User: Which surface of the cystatin domain of rat histidine-rich glycoprotein does this 80-residue minibinder cover?

Target: NTKDSPVLVDSFEDSEPYRKLARKALDKYKAENGDFASFRVERAERVIRMRGGERTSYFIEFSVRNCSTQHFPRHPPVFGLCRVVLTYSTEASDLETPEYTDLICE

Starting binder: MSEKEREKIRFFARAMMMMFAAGSEVGLENAKSILSSNPELFKSFVEFMREELEELKKEDPEAYEKQSRIFERLVEYVRS

Predicted starting complex, target first:
């Protein structure tokens, strides 16, 4: 009864599965660009799931923290916001390998 | 609309603009599929973007020109 269902836009709270997706996307970005090496995912601040016909996309807006090795009187501030779109085949059995990834950090 | 509804549409709109602006075959097809399959969501997206672009024009005309072009092309693509 869901084959012809309209596209659904659902929202989700910060949780480890979504932080894991964000970490994988950020790690790939670092490997490809060499940027943000000391940054780590802090929270998945916003997560929406968008279902289109044969594909499902996750849009994750996540905060990052600079985790340099130097510790002075205060830790580096939590700063930075990244946005990623991860797109999967609707028939995908897991979320390990998206068909499409686009990530922007500010 | 309510602040919560506006925020949901804002995030959705950013996702659509990102997928379309990337220009990849997968991103383009997915953006079109999502918007064309849900006419009420598409209508809300268009209304929101027009409001946002008018505000952006006042604050950052260069960003306005870029985002407006992407938005117009996305709408044309969805309707084609």

Reply: Its first two helices cover a face of strands, where the target's hydrophobic I48, M50, F59 and V85 lie alongside R46, R55 and Y100. All structures and binding changes here are computed, and none is confirmed by measurement.

User: Is binding enhanced by A to F at position 15, M to F at 16 and M to A at 18? In helix 1, the first two touch target M50, and the third reaches F59, V85 and I104.

Reply: No, predicted binding is diminished, and no reliable pose emerges. Crowding or lost packing could be responsible.

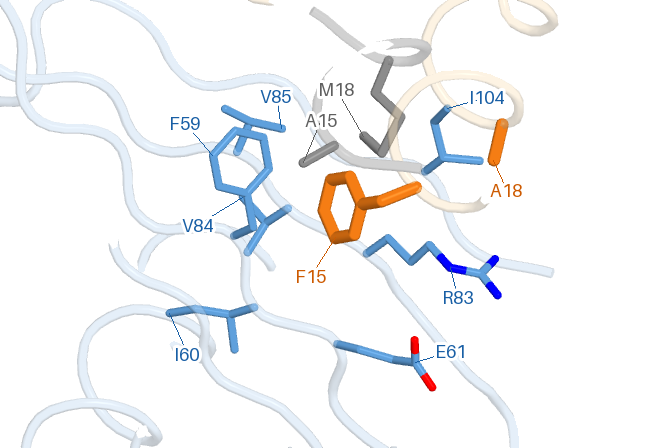
Substitutions A to F at 15 and M to A at 18 appear with old side chains gray, new ones orange, and target residues including F59 and V85 blue. The close-ups each come from a single predicted structure, whose polar contacts are dashed; a bond that most other predictions lack is treated as absent in the text.

User: Could K to E at position 8, in helix 1, weaken the interaction? The lysine grazes target V9.

Reply: Unlikely; it is predicted to strengthen it, making this the best design so far. Glutamate just reaches target R46, whose positive charge may suit it, although binder R14 loses its salt bridge to target E61.

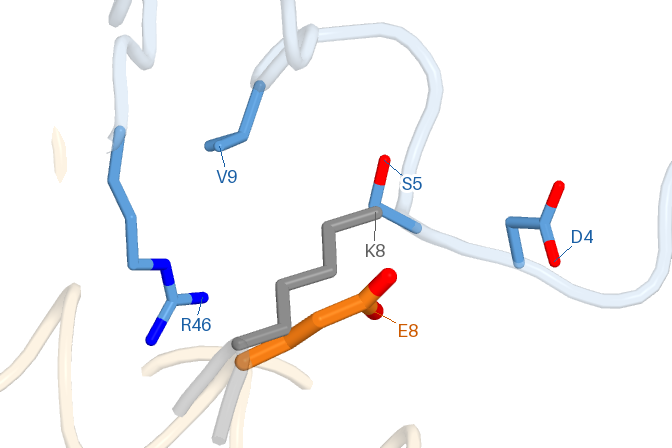
K to E at 8 is shown with target V9 and R46.

User: Would G to W at position 27, I to Y at 34 and S to L at 37 help or hurt? In helix 2, glycine has no lasting contact, isoleucine meets target M50, and serine brushes G52.

Reply: Hurt, badly, the predictions say. The pose becomes uncertain, perhaps from added bulk.

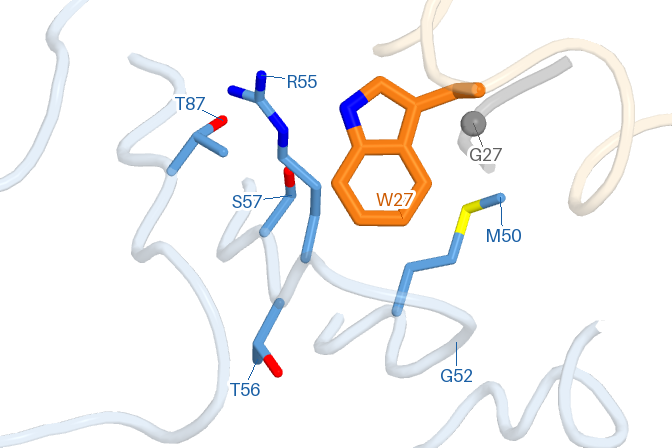
G to W at 27 appears near target R55 and S57, with the old binder overlaid on the new pose.

User: F to V at position 11, M to R at 18 and A to N at 22 would impair recognition. True? The originals respectively touch target R46, I48, F59 and E61; F59, R83, V84 and I104; and, faintly, Y100.

Reply: True, predicted recognition is greatly impaired. Arginine forms a salt bridge with target D102 and asparagine hydrogen-bonds to Y100 and D102, but positions 11 and 18 lose packing that these bonds apparently cannot replace.

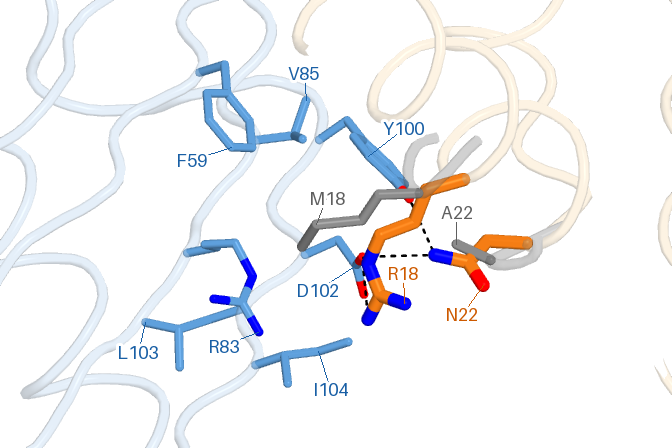
M to R at 18 and A to N at 22 appear with target Y100, D102 and I104.

User: Is binding enhanced by K to R at position 4, F to M at 12 and S to A at 37? Lysine has no stable partner, phenylalanine rests against target V9 and M50, and serine skims G52.

Reply: No, predicted binding falls sharply, with no dependable pose. Losing the ring may matter, but that substitution is not isolated.

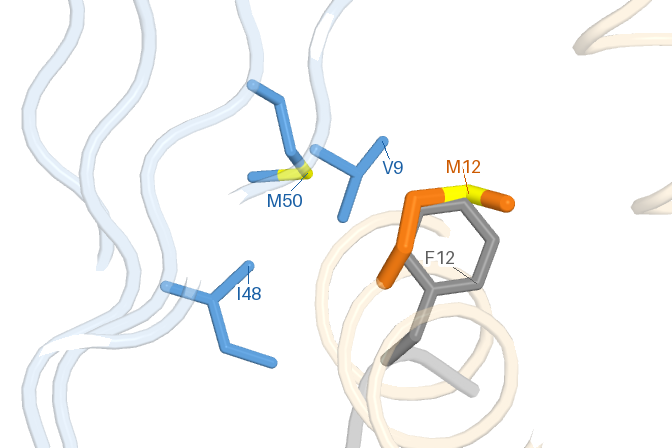
F to M at 12 is shown with target V9, I48 and M50.

User: Could E to S at position 8, M to T at 16 and M to I at 18 weaken the interaction? Their target partners include R46, M50 and F59, respectively.

Reply: Yes, a large weakening is expected. The binder shifts: serine hydrogen-bonds to target D10, threonine grazes F59, and isoleucine keeps only I104. Shorter, branched side chains may lack methionine's reach.

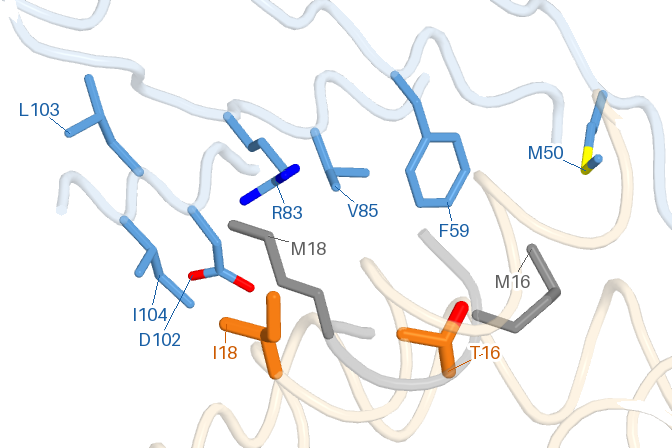
M to I at 18 and M to T at 16 appear with target M50, F59 and I104.

User: Would M to D at position 19 help or hurt? This helix 1 methionine lies against target S57 and V85.

Reply: Hurt, severely, in the prediction, leaving no trustworthy placement. Burying a charge beside valine is probably costly.

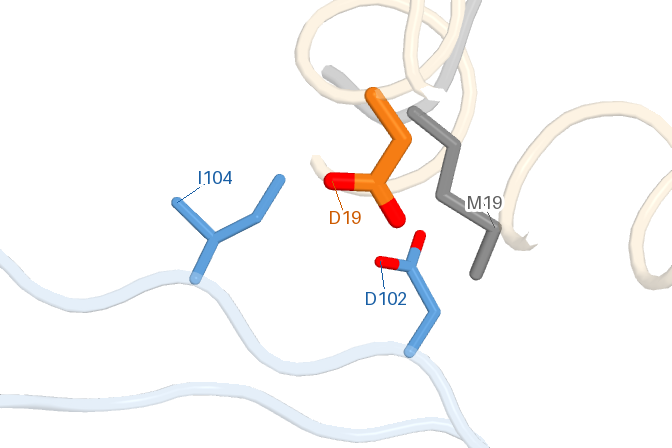
M to D at 19 appears with target D102 and I104, the old binder overlaid on the new pose.

User: S to N at position 24 and S to A at 33 would impair recognition. True? The first, in a loop, has no regular contact; the second hydrogen-bonds to the target backbone at G52 and G53.

Reply: True, modelled recognition is much poorer. Asparagine gains target Y100 and D102, but alanine has no hydroxyl for those backbone bonds. That loss, with reduced helix 1 packing, may outweigh the gain.

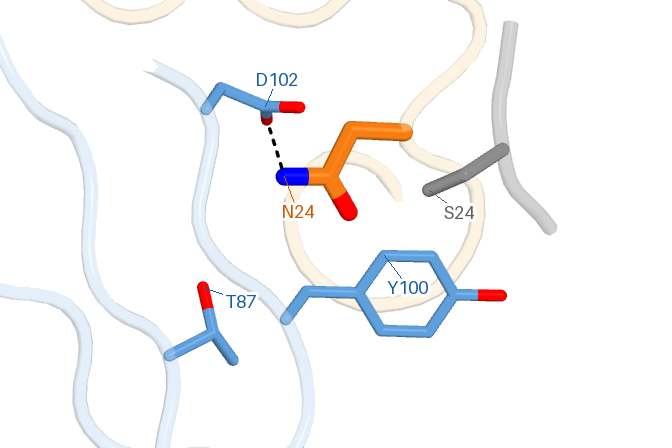
S to N at 24 is shown with target Y100 and D102.

User: Is binding enhanced by Y to F at position 77, in helix 4 and off the interface?

Reply: No, it is predicted to diminish. Phenylalanine also stays clear of the target, while helix 2 loses contacts with target R55 and G53. No direct contact explains this.

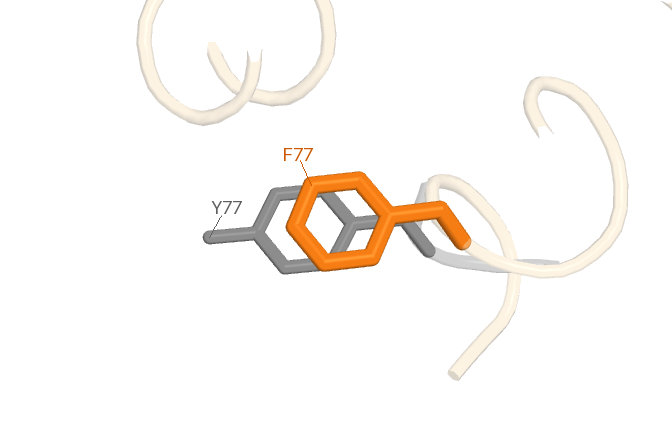
Y to F at 77 is shown with no target residue close enough to draw.

User: Could R to Q at position 14, S to N at 24 and N to H at 30 weaken the interaction? Arginine touches target F59, serine has no steady partner, and asparagine meets R55 and hydrogen-bonds to S57.

Reply: Unlikely; predicted binding strengthens, and this variant becomes the best design so far. Glutamine keeps target F59, and the new asparagine meets Y100. Histidine nestles against target G52, R55, T56, S57 and T87, hydrogen-bonding to S57 and the G52 and R55 backbone. That plausibly offsets binder S33's lost backbone bonds, though no substitution earns sole credit.

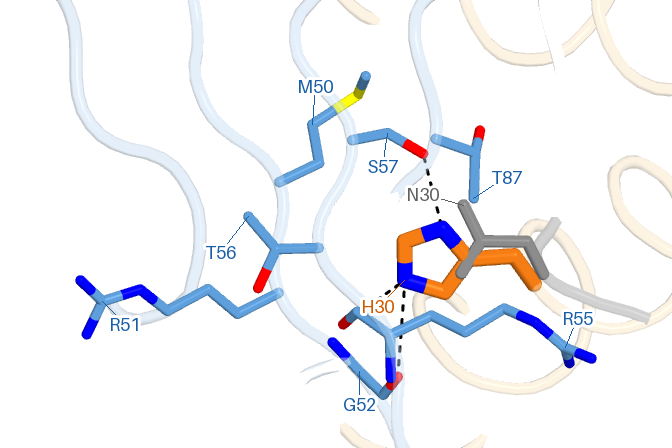
N to H at 30 is shown with target G52, R55 and S57.

User: Would E to R at position 7, F to L at 11 and H to E at 30 help or hurt? Glutamate brushes target R46, phenylalanine spans R46, I48, F59 and E61, and histidine holds that network.

Reply: Hurt, greatly, by prediction. The pose moves. Arginine pairs with target E13 but approaches the like-charged R46, leucine loses E61, and the new glutamate lacks the S57 bond. Each could contribute.

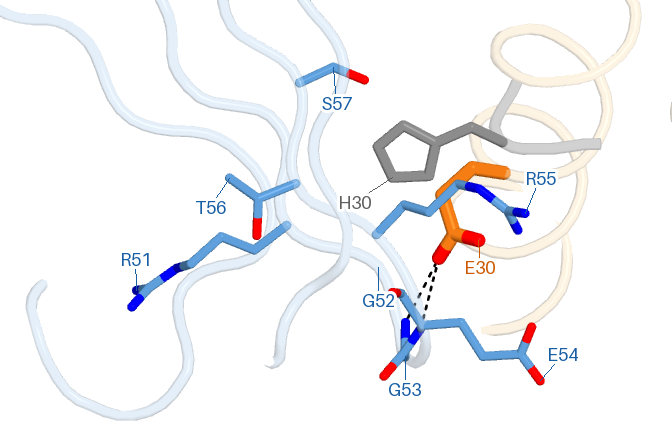
H to E at 30 is shown with target G52, G53, E54 and R55.

User: F to M at position 11, Q to W at 14 and M to V at 18 would impair recognition. True? The first two share target F59; methionine contacts R83, V85 and D102 through I104.

Reply: True, computed recognition is far worse. The binder shifts, and although tryptophan adds target R83, position 11 loses E61 and valine retains only V85 and D102. Reduced reach is a likely factor.

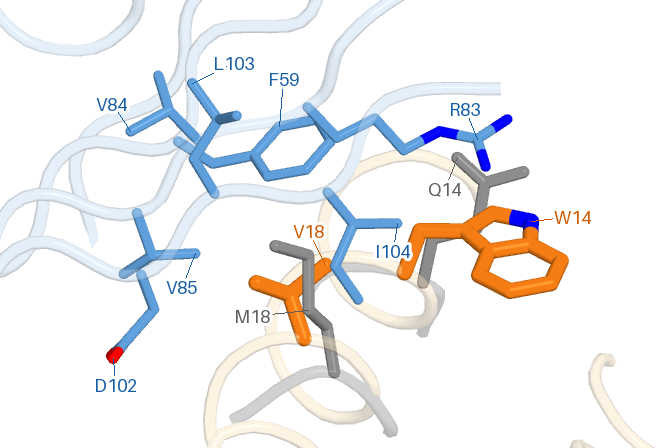
M to V at 18 and Q to W at 14 appear with target F59, R83 and V85.

User: Is binding enhanced by E to D at position 7 and E to A at 76? The first grazes target R46; the second, in helix 4, has no consistent contact.

Reply: Yes, slightly, in the prediction, so both join the best design so far. Aspartate forms a salt bridge with target R46, the likelier explanation, since alanine remains off the interface.

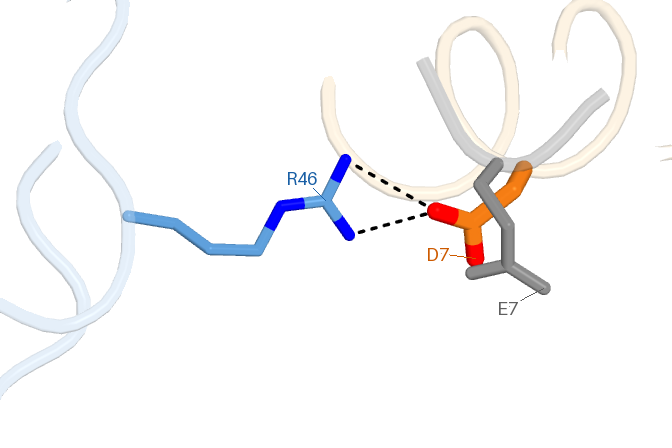
E to D at 7 is shown with target R46.

User: Could A to L at position 15, M to Y at 19 and V to W at 26 weaken the interaction? They respectively touch target M50 and F59; V85; and R55, T87 and Y100.

Reply: Yes, predicted binding is far weaker, without a credible pose. These sites may lack room for larger side chains.

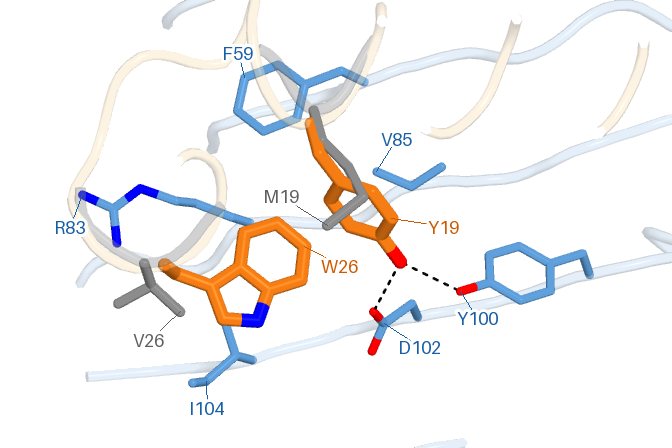
V to W at 26 and M to Y at 19 appear with target V85 and Y100, the old binder overlaid on the new pose.

User: Would N to T at position 38 help or hurt? This loop residue has no persistent target contact.

Reply: Neither, really, as modelled, so it is not kept. Threonine reaches target T2, but gains and losses elsewhere may cancel.

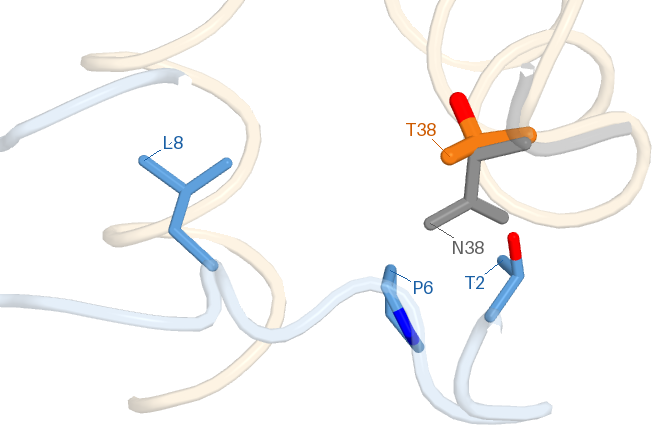
N to T at 38 is shown with target T2, P6 and L8.

User: M to F at position 19, V to Y at 26 and I to W at 34 would impair recognition. True? Their target partners include V85, Y100 and M50, respectively.

Reply: True, predicted recognition drops steeply and the placement is unresolved. The rings probably overfill the interface.

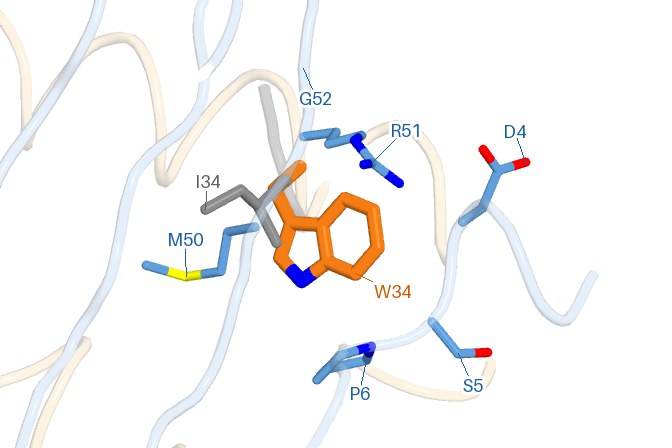
I to W at 34 is shown with target P6, M50 and G52.

User: Which design is best overall, and what does this target want?

Reply: The best carries D7, E8, Q14, N24, H30 and A76, and is predicted to bind far better than the start: MSEKERDEIRFFAQAMMMMFAAGNEVGLEHAKSILSSNPELFKSFVEFMREELEELKKEDPEAYEKQSRIFERLVAYVRS

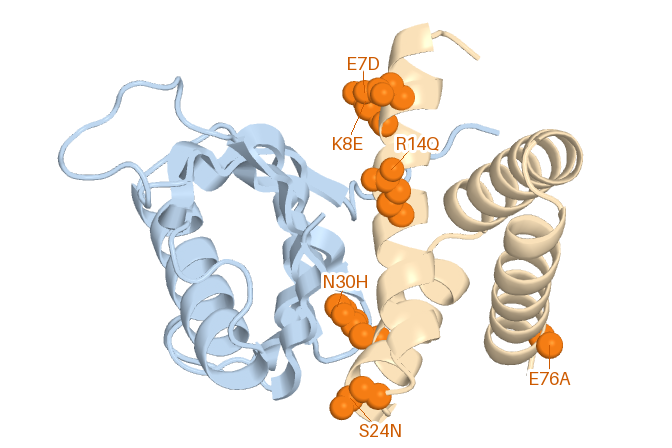
The final complex shows the target pale blue, the binder pale orange, and side chains changed from the start as orange spheres.

The predictions favor a hydrophobic helix 1: aromatic F11 and F12 around target I48, small A15 and flexible M16 against target M50, and long M18 and M19 over target V85. They favor acidic side chains at binder positions 7 and 8, toward target R46. In helix 2, they favor keeping aliphatic V26 and I34, E29 paired with target R55, and H30 hydrogen-bonding to target S57 and nearby backbone.

They argue against aspartate at binder position 19 and phenylalanine at 77. On evidence from combined substitutions only, they also discourage shortening binder M18, replacing F11, F12 or S33, and adding bulk at 15, 19, 26, 27 or 34.